# Minibinder design against a Theionarchaea aconitase swivel domain protein

Target sequence: MKVIEGIALKLKDDIDTDMIIPTFALQLSRNPKTFADYAFYHTIPNFKDIPKKILVAGQNFGCGSSREEAVFALIHAGVKAVLAQSFAPIFKRNAFNNALLCVQIDTSPISENDCLQIDIDKKTIFNETQHKMYTFTLSTAEKTLFLQGGLLNLLKTRLK

Starting binder sequence: MRTTILEEELQLYEDEDDPMSFHVRKTVDEDGKIIEEIYELEMSPEIFRNFGSELLDFIENELEGVTYSVEEDEEEGIIRVTIRRNN

Predicted starting complex, target first:
């Protein structure tokens, strides 16, 4: 899984974890697969059915209270990656621990519906719609966690 | 018998408030056979709370030939899970 393709869904600054997964949804079920039904429940109707699976956000994506359930909601809704101007550090860690790719990059030139290709090995994003290339950084640990399917899978593989 | 020590280390989130590390030490005999493996995972209590139960279940039910221990280092504020396999 070295290349990720998808259509951009443009989001704003300060997307907090309550916007991603509201507190009431956590009280309804502890099954992470059900969180997809409530992803962005109050702001983006039918989020899981939207075929735009690369989120493109501004500052502070994942701010607010620390909860892994926000990551599960995005994953089970089919989100392939999140591009943002910046991330709350705890959200970014939870995401990589669960193999959700988070890329910090200047997202201002990316528009809604742009077709994007993310190359993990080259650390590039090709915007097919605009014919532009962006570069990003990814630590060795982040790349390892993403490619190995998250922290628990990494540990299981190393221990067997 | 003469042995060699091989070590590997993976540091996760080392520049953050909640780092995690994974250390591997293998003892190898003169024929290249691994005769002992020691894995040491260090993490905060918060990370252990989130992943610890599932990790220990995996160690107990899916790994063969291992023993393990869980220690809290209160001075450093970390949980250390040590896994040993003798071959």
């Amino acid at each position: 899984m070295k290349v990720i393709e998808g259509i951009a869904l443009k989001l704003k600054d300060d997307i907090d974890t309550d916007m991603i997964i509201p507190t009431f949804a956590l009280q309804l079920s502890r099954n992470p697969k059900t969180f997809a039904d409530y992803a962005f429940y109050h702001t983006i109707p039918n989020f899981k059915d939207i075929p735009k699976k690369i989120l493109v956000a501004g500052q502070n994506f994942g701010c607010g209270s620390s909860r892994e359930e926000a990551v599960f909601a995005l994953i089970h809704a089919g989100v392939k990656a999140v591009l943002a101007q910046s991330f709350a550090p705890i959200f970014k860690r939870n995401a990589f621990n669960n193999a959700l790719l988070c890329v910090q990059i200047d997202t201002s030139p990316i528009s809604e519906n742009d077709c994007l290709q993310i190359d993990i090995d080259k650390k590039t994003i090709f915007n097919e719609t605009q014919h532009k290339m962006y570069t990003f950084t990814l630590s060795t640990a982040e790349k390892t966690l993403f490619l190995q399917g998250g922290l628990l899978n990494l540990l299981k593989t190393r221990l067997k | 018998m003469r042995t060699t020590i091989l070590e590997e280390e993976l540091q996760l989130y080392e520049d953050e408030d909640d780092p995690m590390s994974f250390h591997v030490r293998k003892t190898v005999d003169e024929d290249g056979k691994i005769i002992e493996e020691i894995y040491e995972l260090e993490m905060s209590p918060e990370i252990f709370r989130n992943f610890g139960s599932e990790l220990l279940d995996f160690i107990e039910n899916e790994l063969e030939g291992v023993t393990y221990s869980v220690e809290e280092d209160e001075e450093e504020g970390i949980i250390r899970v040590t896994i040993r396999r003798n071959n």

The target was an aconitase A/isopropylmalate dehydratase small subunit swivel domain-containing protein from unclassified Theionarchaea, possibly a single domain of it, and the binder was an 87-residue minibinder. All structures were computed, and every effect came from comparing predicted interfaces rather than from measurement.

The site was mostly helical. Near the target's C terminus, Leu151, Leu152, Leu155 and Leu159 formed a hydrophobic ridge bordered by Lys156, Arg158 and Lys160, while Arg93 and Asn97 offered a polar patch. The starting binder faced this surface with its first helix, several strands and a few loop residues.

## Design 1: L41Q

Binder Leu41, on strand 3, lay against target Leu155. Replacing it with glutamine caused a large predicted loss, and the starting design remained the current lead. The complex could no longer be modelled with confidence, so there were no new contacts to interpret. A polar amide was probably costly to bury against a leucine that offered it no hydrogen bond.

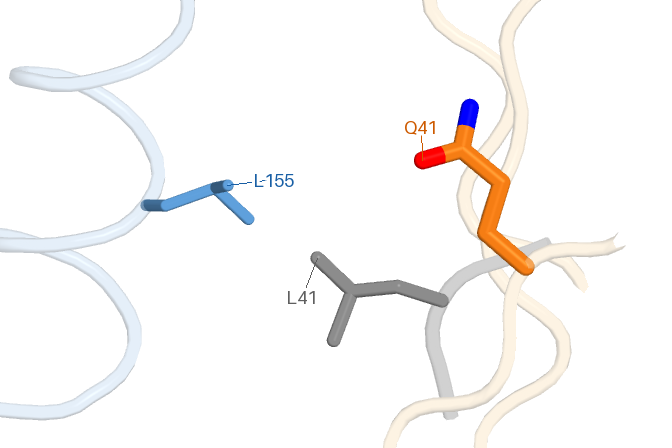
L41Q beside target Leu155, with the old side chain in gray, the new one in orange and the target in blue. Throughout, dashed lines are the polar contacts of just the one model drawn; the text goes by what most predictions agree on, which may be fewer bonds.

## Design 2: F51I

Phe51, on the binder's helix 1, touched target Asn97 and Leu151. With isoleucine there, predicted binding was improved, and this design became the current lead. Ile51 kept the contact with Leu151 and gave up Asn97, while binder Leu55 gained a contact with target Leu152. The smaller, still hydrophobic side chain may have let the helix sit more snugly on the leucine ridge.

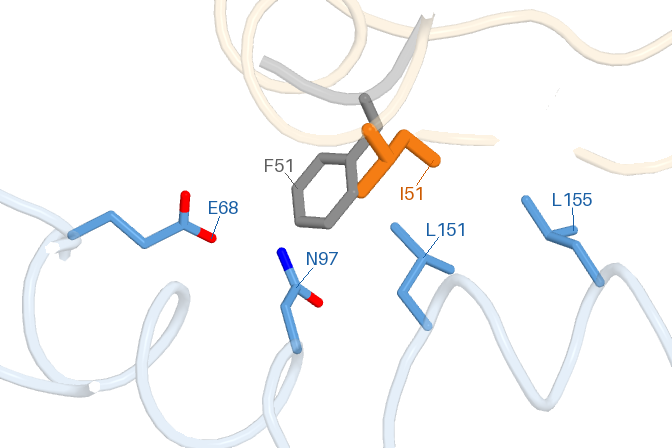
F51I with target Glu68, Asn97, Leu151 and Leu155.

## Design 3: D18E

The binder's loop residue Asp18 formed a salt bridge with target Arg93. Lengthening it to glutamate left predicted binding essentially unchanged, and the substitution was not kept. Glu18 rested against the same arginine and made the same bridge, which suggests that the loop could accommodate either acid.

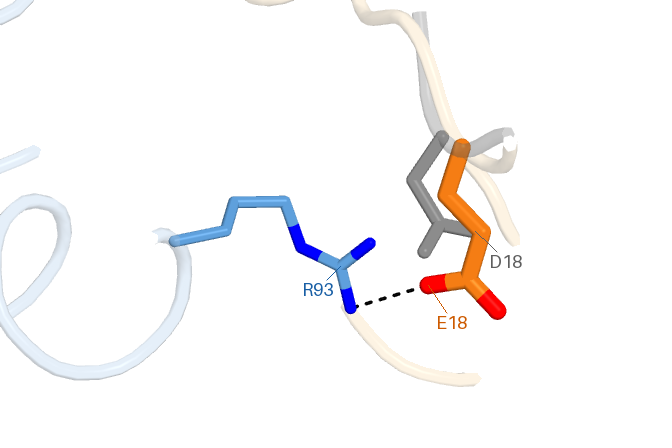
D18E next to target Arg93.

## Design 4: F22R

On strand 2, binder Phe22 contacted target Leu155, Arg158 and Leu159. Arginine in its place reduced predicted binding, so the phenylalanine stayed. Arg22 only grazed Arg158 and reached neither leucine. Binder Glu8 also lost its salt bridge with Arg158, and binder Tyr13 lost its hydrogen bond and packing with target Asn97. The likely cost was the removal of hydrophobic cover from the ridge, perhaps compounded by bringing two positive charges together.

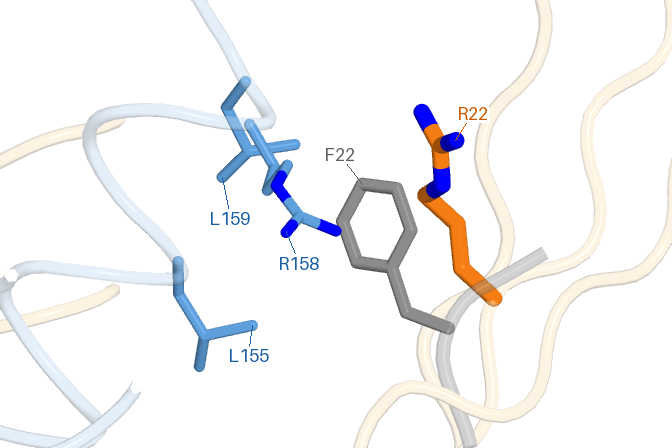
F22R with target Leu155, Arg158 and Leu159.

## Design 5: F58N

Binder Phe58, on helix 1, lay against Lys156, Leu159 and Lys160 at the end of the target. The change to asparagine gave a large predicted loss and was dropped. No reliable binding arrangement emerged. An aromatic ring can cover both a leucine and the hydrocarbon stems of lysines, and a short polar amide presumably could not replace that surface.

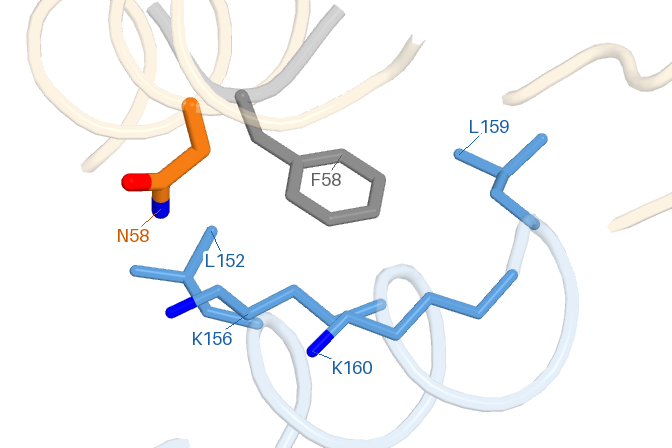
F58N among target Leu152, Lys156, Leu159 and Lys160.

## Design 6: E16A

In the current lead, the binder's loop residue Glu16 made a salt bridge with target Arg93. Trimming it to alanine made no clear difference to predicted binding, and Glu16 was retained. Ala16 had no consistent target contact, while binder Leu12 picked up target Leu154. The bridge appeared dispensable, possibly because binder Asp18 could pair with the same arginine.

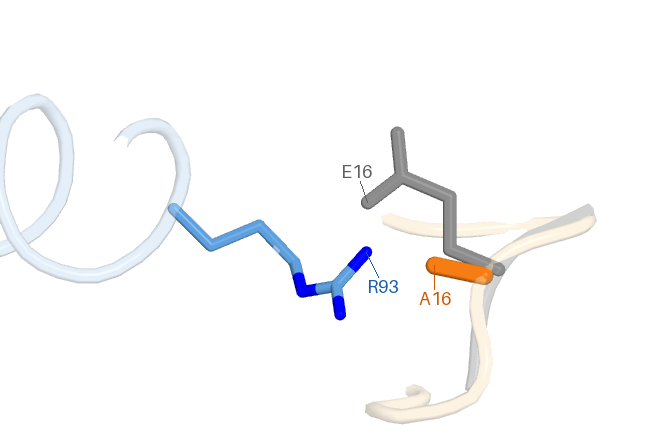
E16A near target Arg93.

## Design 7: F58Q

Glutamine replaced binder Phe58, the ring that touched target Lys156, Leu159 and Lys160. Predicted binding was greatly reduced, and the current lead stood. As with asparagine, the binder could not be placed confidently. One more methylene did not rescue the amide, which pointed to a need for nonpolar surface beyond simple reach.

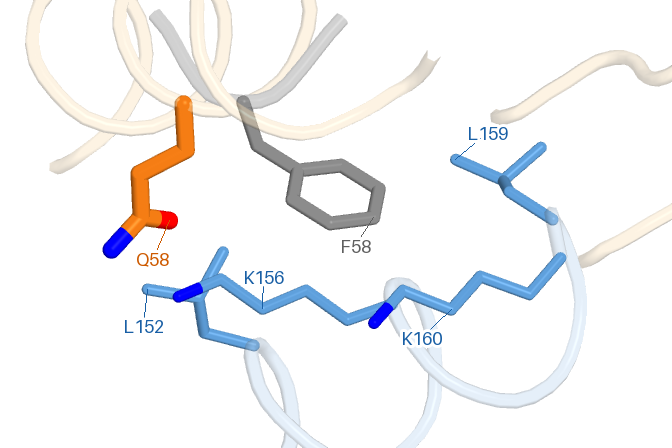
F58Q laid onto the earlier design's pose, with target Leu152, Lys156, Leu159 and Lys160.

## Design 8: M20E

Binder Met20, on strand 2, touched target Leu155 in the current lead. With glutamate, predicted binding was about the same, and the substitution was not carried forward. Glu20 lay against target Leu151. Binder Leu12 gained a contact with target Leu154 and binder Glu54 a salt bridge with target Lys156, but binder Tyr13 lost its hydrogen bond and packing with target Asn97. These shifts may have cancelled out, and the position evidently did not require a hydrophobic side chain.

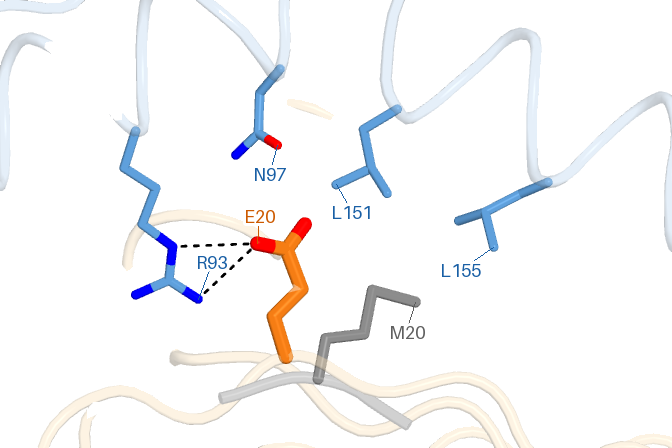
M20E with target Arg93, Asn97, Leu151 and Leu155.

## Design 9: F58V

Binder Phe58, which spanned target Lys156, Leu159 and Lys160, was changed to valine. The result was a large predicted loss, so Phe58 stayed. Val58 reached only Lys156, and binder Tyr13 no longer lay against target Asn97. Hydrophobic character alone was apparently insufficient. Taken with the two amides, this suggested that the position needed a side chain both large and nonpolar.

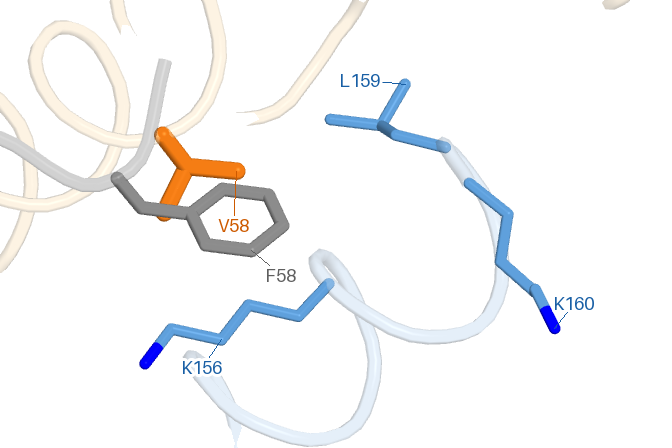
F58V facing target Lys156, Leu159 and Lys160.

## Design 10: L10E

Leu10, on the binder's strand 1, made only glancing contact with target Leu154 and Arg158. Glutamate brought neither a clear predicted gain nor a loss and was not adopted. Glu10 formed a salt bridge with Arg158 as binder Glu8 lost its own, and binder Tyr13 lost its packing with target Asn97. One acid seems simply to have taken over from another, leaving no extra ion pair.

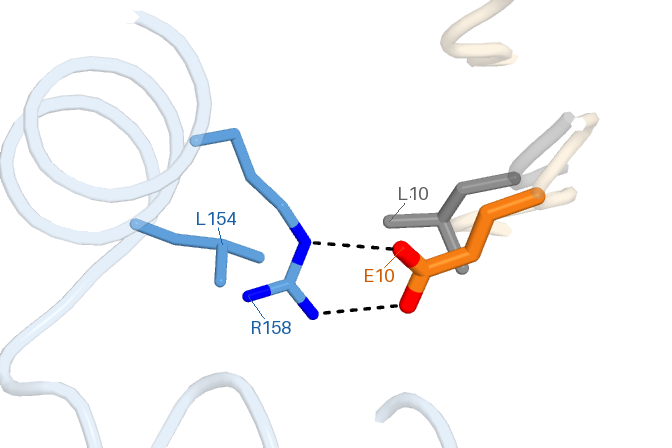
L10E beside target Leu154 and Arg158.

## Design 11: L55D

Binder Leu55, on helix 1, sat against target Leu152 and Leu155. Aspartate sharply reduced predicted binding and was discarded. The prediction gave no trustworthy placement for the binder. Burying a carboxylate between two leucines would strip away its water without supplying a partner, which probably explains the loss.

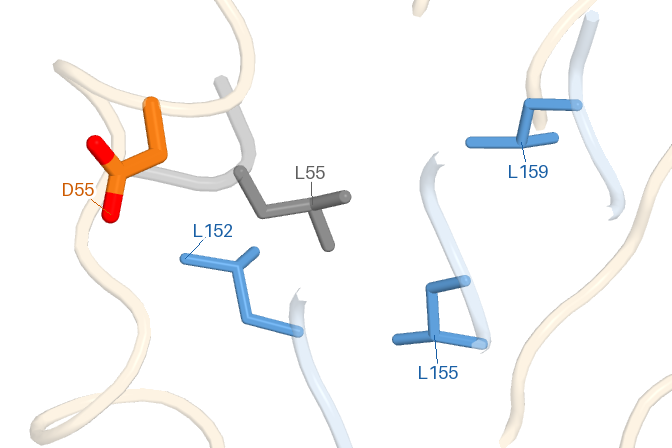
L55D laid onto the earlier design's pose, with target Leu152, Leu155 and Leu159.

## Design 12: M20Q

Binder Met20, in contact with target Leu155, was this time replaced by glutamine. This produced a predicted gain, and the current lead now carried F51I + M20Q. Gln20 lay against target Leu151 and hydrogen-bonded to target Asn97, which binder Tyr13 no longer contacted. Binder Leu12 also gained target Leu154, and binder Ile47 gained target Arg93.

Glutamine plausibly suited the border between the ridge and the polar patch. The similarly sized glutamate had also reached Leu151, but with no bond to Asn97 and no gain, so the neutral amide, which can donate as well as accept hydrogen bonds, may have made the difference.

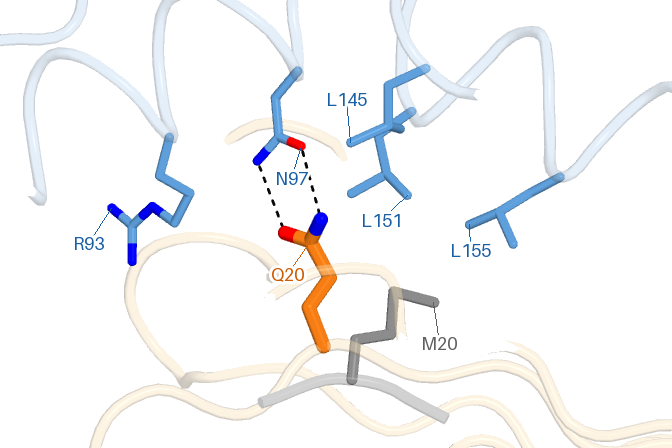
M20Q with target Arg93, Asn97, Leu145, Leu151 and Leu155.

## Design 13: R85P

Arg85, on the binder's strand 5, only brushed target Leu159 in the current lead. Proline there led to a large predicted loss and was not kept. Pro85 had no stable target contact, and distant contacts shifted. Binder Leu12 moved from target Leu154 to Leu145, and binder Gln20 from target Leu151 to Arg93. That arginine lost its salt bridge with binder Glu46 and gained a backbone hydrogen bond with binder Asp18.

The faint original contact hardly explains so large an effect. Proline lacks a backbone NH and restricts backbone geometry, so it may have distorted the strand and altered how the binder sat.

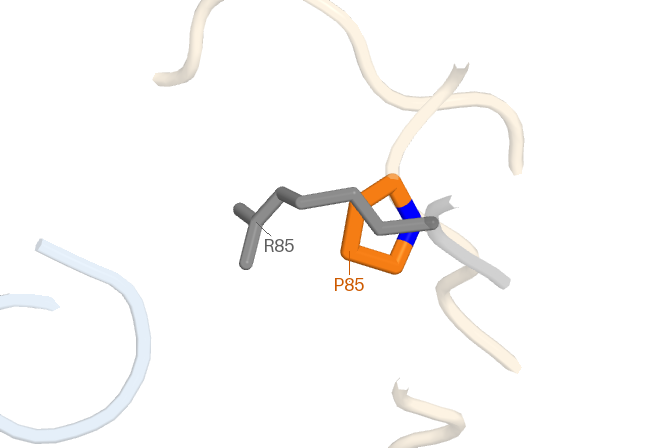
R85P with the old binder laid onto the new pose and no target residue close enough to draw.

## Design 14: E54F

Binder Glu54, on helix 1, rested against target Leu152. Predicted binding was reduced when it became phenylalanine, and the current lead was retained. Phe54 contacted target Glu68 and Phe72 instead of Leu152. Binder Leu10, Leu12 and Glu14 gained contacts with target Leu154, Leu145 and Ala141, respectively. Meanwhile, binder Gln20 and Asn50 lost their packing with target Leu151 and Glu68, and binder Glu46 lost its bridge to target Arg93. The ring may have drawn the binder into a less favorable position.

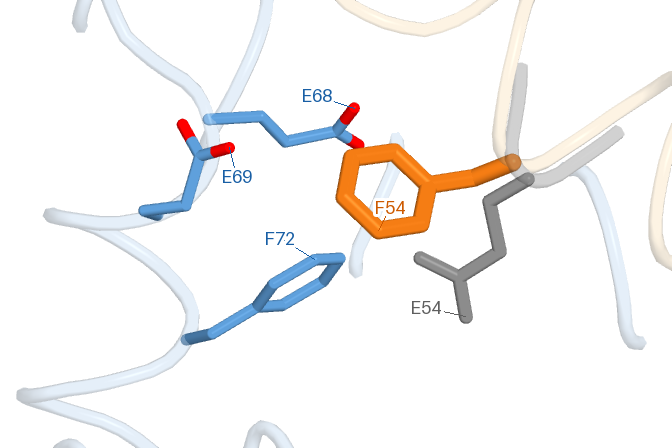
E54F with the old binder laid onto the new pose, near target Glu68, Glu69 and Phe72.

## Design 15: N50H

Asn50, on the binder's helix 1, touched and hydrogen-bonded to target Glu68. Histidine left predicted binding effectively unchanged, so the asparagine stayed. His50 reproduced both interactions, suggesting that either hydrogen-bond donor could serve this carboxylate.

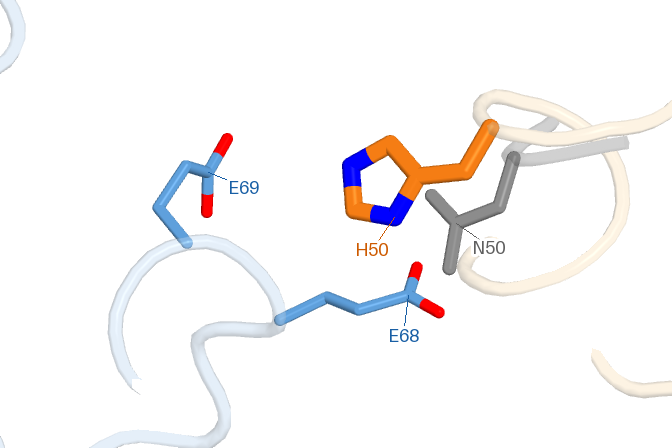
N50H beside target Glu68 and Glu69.

## Design 16: K33E

Binder Lys33 lay in a loop with no persistent target contact. Reversing its charge had no appreciable effect on predicted binding, and the substitution was left out. Glu33 did not engage the target either, as would be expected for a position outside the interface.

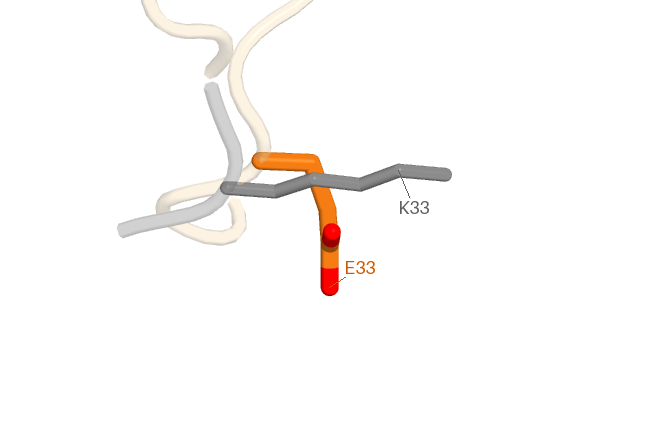
K33E, with no target residue near enough to be shown.

## Design 17: L41I

Binder Leu41, the strand 3 residue against target Leu155, was exchanged for its isomer isoleucine. Predicted binding was improved, and the substitution joined the current lead. Ile41 touched both Leu155 and Leu159 of the target. Binder Phe22 gained a contact with Leu155, binder Leu12 gained one with target Leu145, and binder Glu46 formed a hydrogen bond with target Ser66. Given the loss with glutamine, the position seemed to need a hydrophobic side chain, and branching nearer the backbone probably fitted the ridge better.

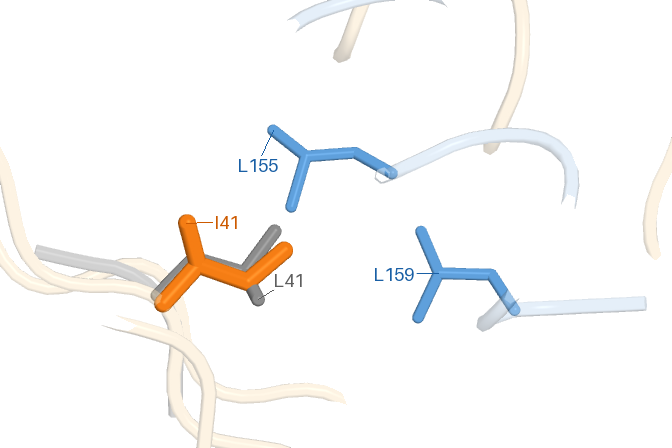
L41I against target Leu155 and Leu159.

## The final design

Design 17 was the best overall. It carried M20Q + L41I + F51I and showed a large predicted gain over the starting design, with a confidently modelled interface.

Final binder sequence: MRTTILEEELQLYEDEDDPQSFHVRKTVDEDGKIIEEIYEIEMSPEIFRNIGSELLDFIENELEGVTYSVEEDEEEGIIRVTIRRNN

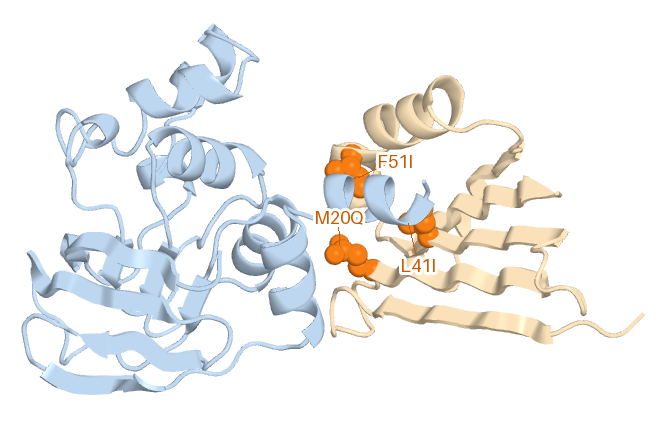
The whole final complex, with the target in pale blue, the binder in pale orange and the side chains of M20Q + L41I + F51I as orange spheres.

## What this target wants from a binder

The predictions favored close hydrophobic cover of target Leu151, Leu152, Leu155 and Leu159, supplied chiefly by binder Phe22, Ile41, Ile51, Leu55 and Phe58. Shape mattered as well as hydrophobicity: isoleucine was preferred to leucine at 41 and to phenylalanine at 51, whereas at 58 the large ring far outperformed every replacement tried.

At the polar edge, they favored a neutral amide at binder position 20, within reach of target Asn97. Binder acids paired with target Arg93 and Arg158, and a donor at binder position 50 with target Glu68, but exchanging similar partners brought no predicted gain.

The predictions argued against polar or charged side chains at binder positions 22, 41, 55 and 58, a small hydrophobic residue at 58, phenylalanine at 54, and proline in the strand at 85.